# A minibinder for YodB: reading an interface through its side chains

How does a small helical protein hold on to a surface that mixes charged, polar and oily groups? That was the problem posed by YodB, an HTH-type transcriptional regulator from Fructilactobacillus. The site combined helices, strands and loops, with arginines and lysines near aromatic and aliphatic side chains. Any contact with a charge or polar group had to repay the cost of displacing water.

The target sequence was: MMKRQTSKDDETECLCSKFQEAFCILGKKWNGMIIESLLIGDSLRFGEIAKKNETCSDRVLTARLKELQKLKIVVRKTSPESTLIKYELTEKGRGLAPIMTDVHKWADKWCDGDK

The starting binder, 94 residues long, was: GPEDKEFVKKFFKDLFGDDDKEVEAIIAYYSGDKKSPKYKKLEDISDEQLEDLIELFETFKEAYKEADDGNKKAIKLLAKLIKMLKKELKKRRQ

In silico complex, binder last:
Amino acid sequence: MMKRQTSKDDETECLCSKFQEAFCILGKKWNGMIIESLLIGDSLRFGEIAKKNETCSDRVLTARLKELQKLKIVVRKTSPESTLIKYELTEKGRGLAPIMTDVHKWADKWCDGDK
Amino acid sequence: GPEDKEFVKKFFKDLFGDDDKEVEAIIAYYSGDKKSPKYKKLEDISDEQLEDLIELFETFKEAYKEADDGNKKAIKLLAKLIKMLKKELKKRRQ
């Protein structure tokens, strides 16, 4: 409930460095949309993520997935039984689910969407 | 089996879907499928699109290599496509 409270670790009157790091992840264009796609779909091919994010170019989607993998938010899975490559959220990535739920609640109340 | 036109089309359809115009254009060009409505001459594809495709194909090739799980035909196909795209970009810089 108290999401305006910042970390108690920061005595310099600056935003907590952990909060800043988290917001740098969530504040990049497309990162939140990719995470939400994988929360909904669980395990998706590249093309399925792209289809859920039609205005995101393949170049940008590729770069964001690489970044999310480096951050250990997303994992890429292959199988010896097929040529499919699938993307899934890690435990760290799934930990963002409550945040996405609250984004939806806020958006339902305050955003018009272009309907 | 060896690479054939049907393997190439199915592989990329399964991976990228039907709606990726840039990928489909490259596949039609690579396959020599001039009757495809997606066919484009390589020279008509922008530098930015070629660079985007190179990065995309490099990413998947690297994924198959890192997994080391027997997808050698996919790796070989992606390597050939990357080489073709890089050759075209190099030609334009002369």

Every structure here was modelled, and every verdict on binding was a prediction drawn from the modelled interface, with nothing measured. Each variant was built on the best design so far, the incumbent, and compared with it.

## The loop after binder helix 3 and the target's helical face

We began with E51K and D69G, whose predicted effect on binding was roughly neutral. Binder position 51, in helix 3, had no steady target contact with either charge. In the following loop, D69 had hydrogen-bonded to the target's T78 and S79 backbone and rested against P80. Glycine gave all that up, suggesting these contacts were worth little. The starting design remained the incumbent.

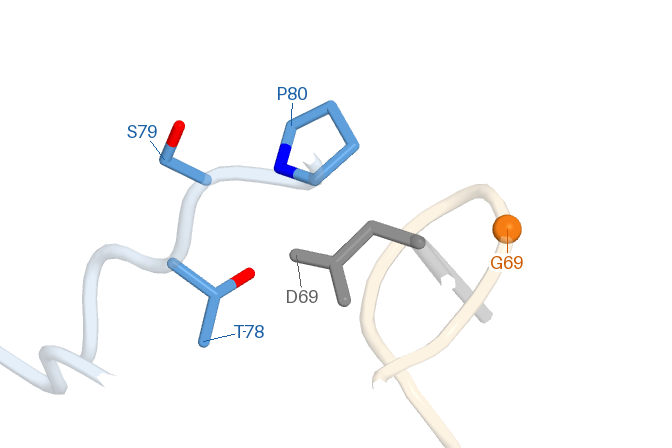
D69G beside target T78, S79 and P80, with the old side chain gray, the new one orange and target residues blue. Only one of the repeated predictions is pictured each time, with dashes for its possible hydrogen bonds; only those that persist from model to model count as bonds in the text.

Given T59F, the binder was predicted to bind better. The threonine, in helix 3, had touched target T62 and K66 and hydrogen-bonded to the lysine. Phenylalanine lost that bond but kept both neighbours and also reached target F46, L65 and Y87. A broad nonpolar ring plausibly covered a patch that threonine was too small to fill. F59 was carried forward.

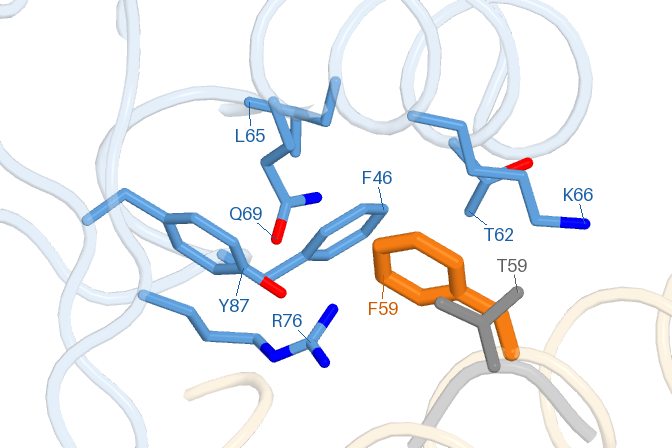
T59F among target F46, T62, L65, K66 and Y87.

Probably, F59E left the binder holding the target less tightly. Glutamate formed salt bridges with target K66 and R76, but abandoned F46, T62, L65 and Y87. Pairing charges apparently could not replace the ring's buried surface, and F59 stayed.

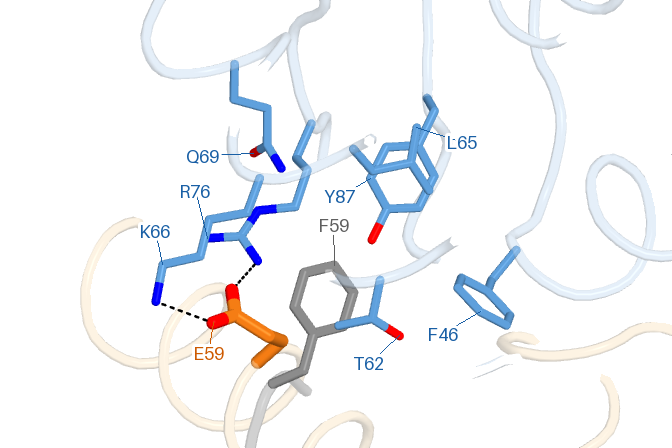
F59E with target F46, K66, R76 and Y87.

## The target's strands and the loop between them

The predicted effect of L15N with E66D was favorable. In binder helix 1, position 15 kept its backbone hydrogen bond to target G47, while the asparagine added bonds to the backbone of T83 and I85. An amide suits exposed backbone because it can both donate and accept hydrogen bonds. In helix 3, the shorter D66 preserved the salt bridge to target R76. The new bonds offered a tempting explanation, but neither edit was tested alone on this design. Both joined the incumbent.

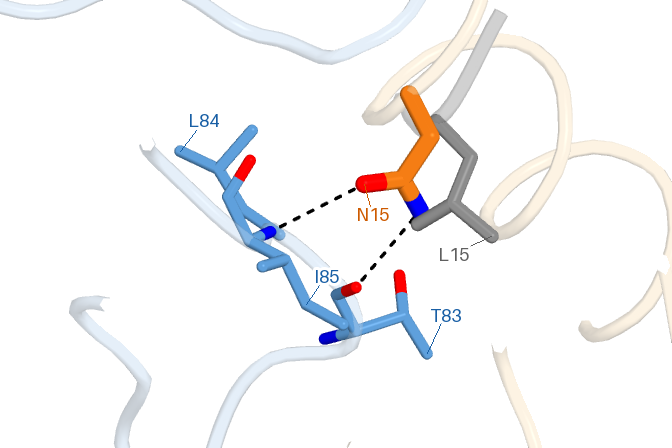
L15N beside target T83, L84 and I85.

With A63D and D66E, the binder was expected to bind far worse. Binder A63 had simply nestled against target R76. Aspartate added a salt bridge there and a hydrogen bond to Y87, while the restored E66 still paired with R76. The contacts looked richer, so they did not explain the loss. Perhaps burying a carboxylate in an alanine-sized space, near another acid, cost more than it returned. Neither edit was kept.

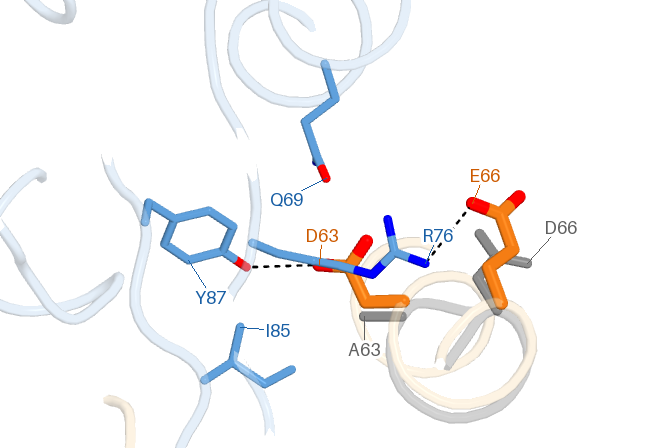
A63D and D66E near target R76, I85 and Y87.

Y64L probably left binding about as tight as before. The tyrosine in binder helix 3 had lain against target T83 and I85 and hydrogen-bonded to the T83 backbone. Leucine retained only I85, although binder A63 now touched that residue too. Nonpolar contact with I85 may have been the more useful part of the tyrosine's job. The incumbent kept Y64.

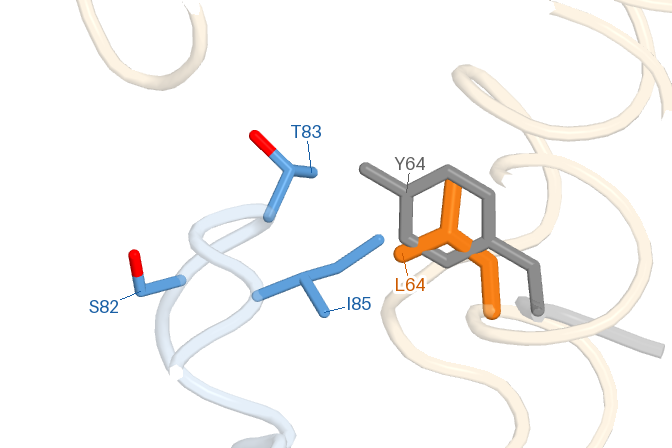
Y64L beside target S82, T83 and I85.

## The patch around target F46

The computed effect of F59L was strongly detrimental. Leucine still met target F46, T62 and K66, and a backbone hydrogen bond to R76 appeared, but L65 and Y87 were out of reach. Being oily was seemingly not enough without the ring's size and shape. F59 remained.

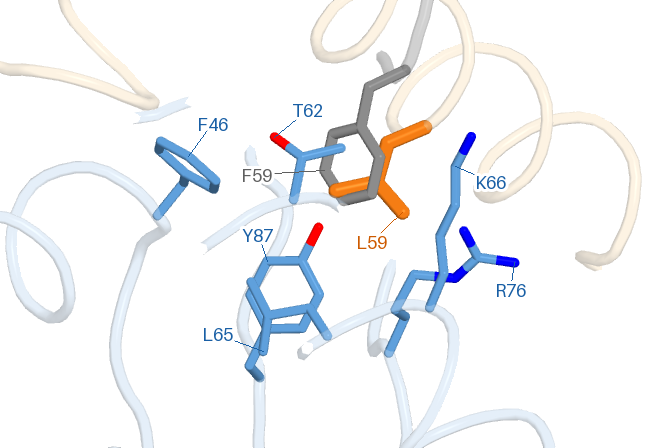
F59L among target F46, T62, L65, K66 and Y87.

Given E55D, F59M and D69E together, the binder was predicted to bind far worse. Methionine, like leucine, missed target L65 and Y87. In helix 3, the shorter D55 lost the salt bridge to target R59, and in the loop, E69 only grazed P80. Losing the ring was a likely contributor, though the blame could not be divided. All were set aside.

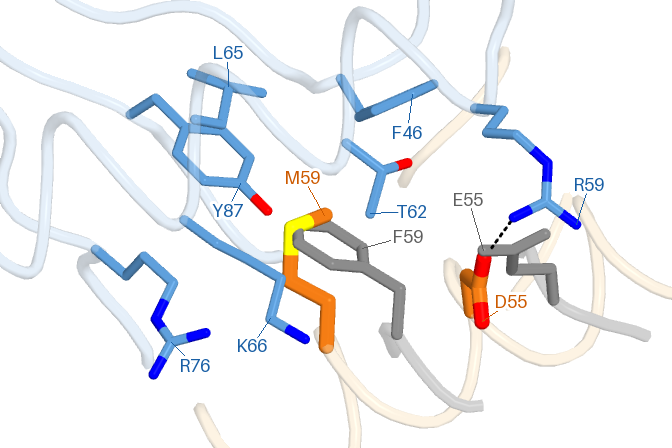
F59M and E55D with target F46, R59, L65 and Y87.

Probably, F59H left the binder much more loosely attached. Histidine touched target T62 and hydrogen-bonded to Y87, but lost F46, L65 and K66. A smaller, polar ring appeared to be a poor substitute on this nonpolar patch, so the incumbent stood.

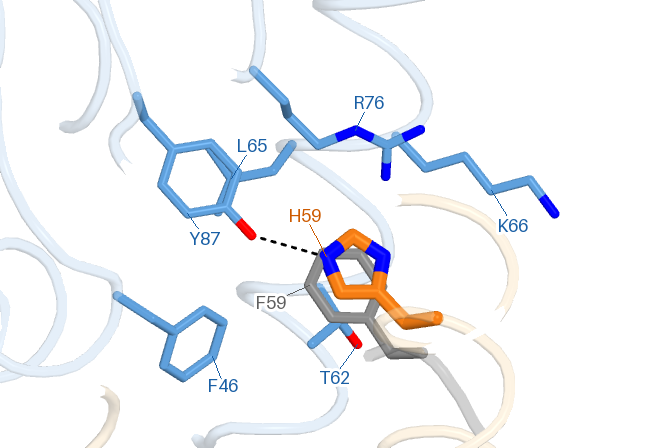
F59H near target F46, T62, L65 and Y87.

The modelled effect of F59D was detrimental. Aspartate kept target T62 and K66 and formed a salt bridge with R76, while giving up F46, L65 and Y87. Both acids thus fared less badly than leucine or histidine, perhaps because the nearby positive charges offered partial compensation. F59 again stayed.

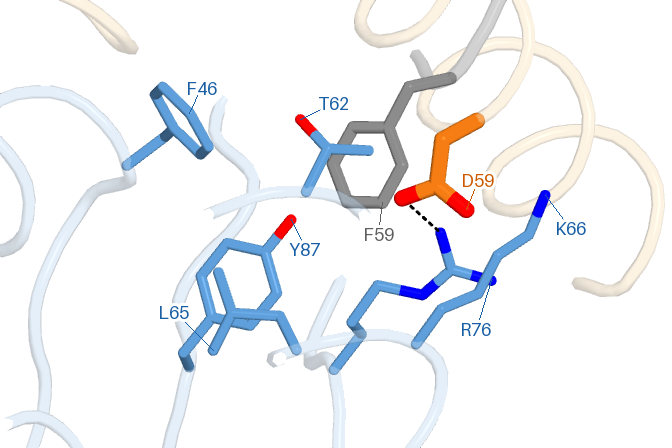
F59D with target T62, K66, R76 and Y87.

With E62L, the binder was expected to bind worse. This helix 3 position only brushed target R76, before and after. The larger differences lay elsewhere: binder F59 lost target F46, D66 lost its salt bridge to R76, and E55 switched from target R59 to K66. The edit may have shifted how the whole helix sat. E62 was retained.

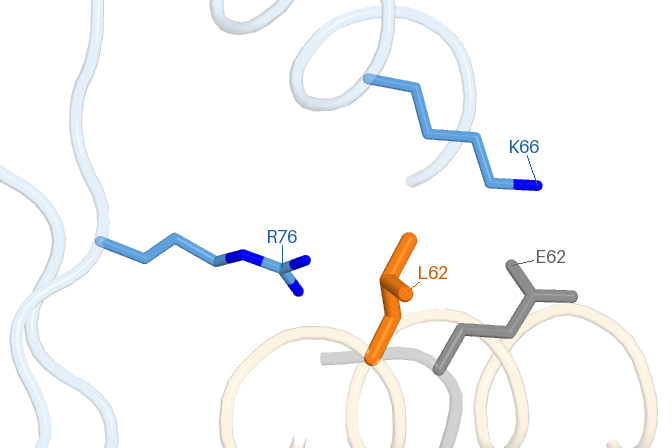
E62L near target K66 and R76.

L56N with F60D probably weakened binding greatly. Both original residues, a turn apart in binder helix 3, had pressed against target F46. Now N56 met T62, and D60 kept only I85. Binder F59 also lost F46, and D66 lost its salt bridge to R76. Polar replacements seemed to have dismantled a hydrophobic cluster, though their separate costs were unknown. The incumbent was unchanged.

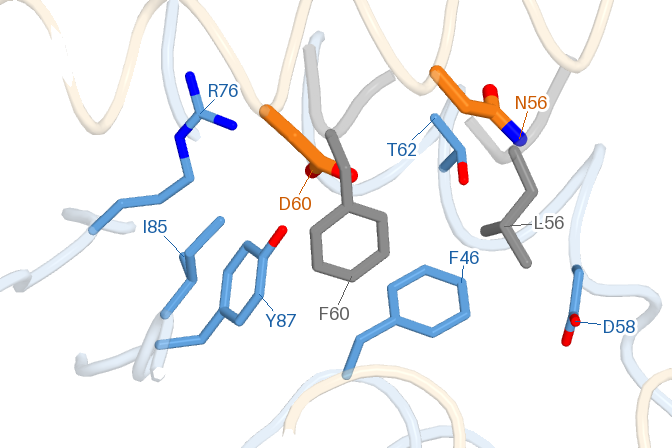
L56N and F60D around target F46, T62 and I85.

## The flanks at target R59 and T83

The predicted effect of L53Y, L56I and D69G was favorable. Binder position 53, in helix 3, had no steady target contact before or after. I56 stayed nonpolar but traded target F46 for D58 and R59. G69 released target P80, which binder N71 picked up. The contacts did not single out a cause, and D69G had earlier been part of a neutral pair. All three were carried forward.

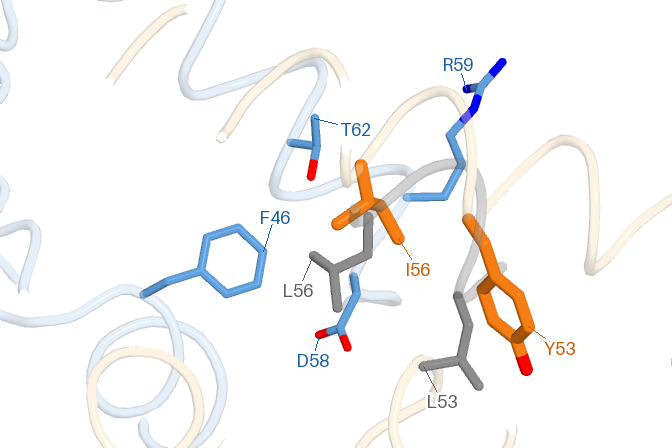
L53Y and L56I with target F46, D58 and R59.

Given F11L, K35D and E55I, the binder was predicted to bind better. In helix 1, L11 settled against target T83, which the phenylalanine had only skimmed. Binder loop position 35 stayed clear of the target. I55 gave up the salt bridge to target R59 but kept touching it, plausibly because arginine's hydrocarbon stem can accept a nonpolar partner. No edit could take sole credit, and the set became the incumbent.

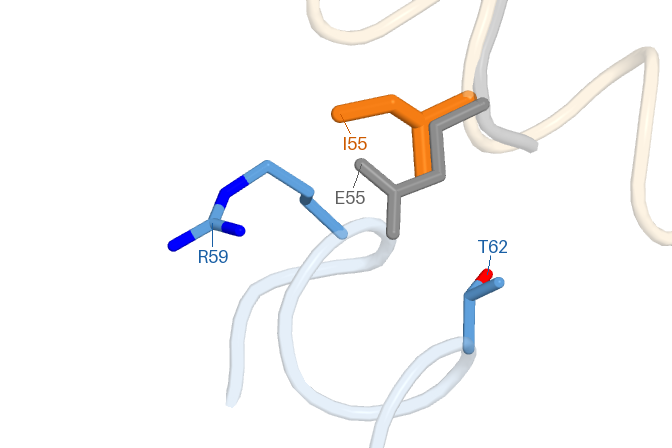
E55I beside target R59 and T62.

Probably, F16L, E62D and Y64K left the binder less tightly bound. In helix 1, L16 kept target F46 but lost D58. D62 lost a backbone hydrogen bond to target R76. K64 still touched target I85 and exchanged T83 for hydrogen bonds to T78 and the backbone of S79 and S82. Binder D19 also lost its salt bridge to target K51. The new bonds apparently did not cover the combined losses, and none of the edits was kept.

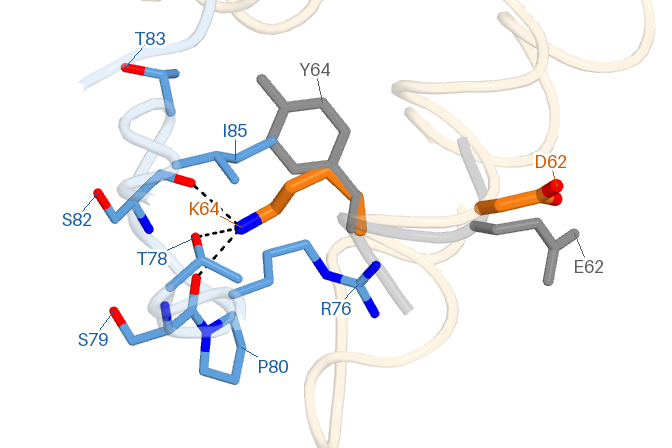
Y64K and E62D near target R76, T78, S79, S82 and I85.

The computed effect of L11T with L85I was about neutral. Binder T11 touched target T83 as leucine had, suggesting that a modest side chain sufficed. The binder's own position 85, in helix 4, made no steady target contact either way. The incumbent stood.

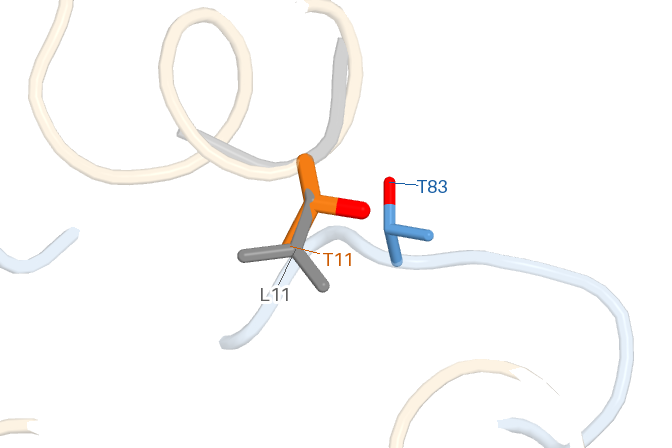
L11T beside target T83.

## The interface as a whole

The best design carried F11L, L15N, K35D, L53Y, E55I, L56I, T59F, E66D and D69G. It was predicted to bind far better than the start, with a confidently modelled interface.

Its sequence was: GPEDKEFVKKLFKDNFGDDDKEVEAIIAYYSGDKDSPKYKKLEDISDEQLEDYIIIFEFFKEAYKDADGGNKKAIKLLAKLIKMLKKELKKRRQ

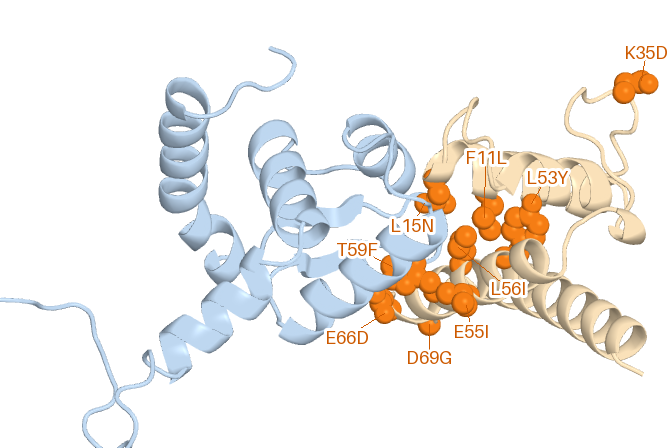
The final complex, with the target pale blue, the binder pale orange and side chains differing from the start shown as orange spheres.

So what did this target want? Above all, the predictions favored phenylalanine at binder position 59, spanning target F46, T62, L65, K66 and Y87. It was the only edit to bring a gain on its own, and aliphatic, acidic and histidine replacements all fell short. Around it, they favored nonpolar support, with F16 and F60 against target F46, and isoleucines at 55 and 56 along target R59.

At the target's strands and loop, the favored design offered N15 to exposed backbone, and a small A63 and acidic D66 to R76, though this evidence came from combined edits. Binder E62 was better left in place than swapped for leucine. Binder position 64 tolerated leucine, position 11 threonine, and position 69 glycine.

The predictions argued against polar replacements in the cluster around target F46 and, less certainly, against crowding R76 with another acid. Extra salt bridges and hydrogen bonds repeatedly failed to make up for lost nonpolar contact.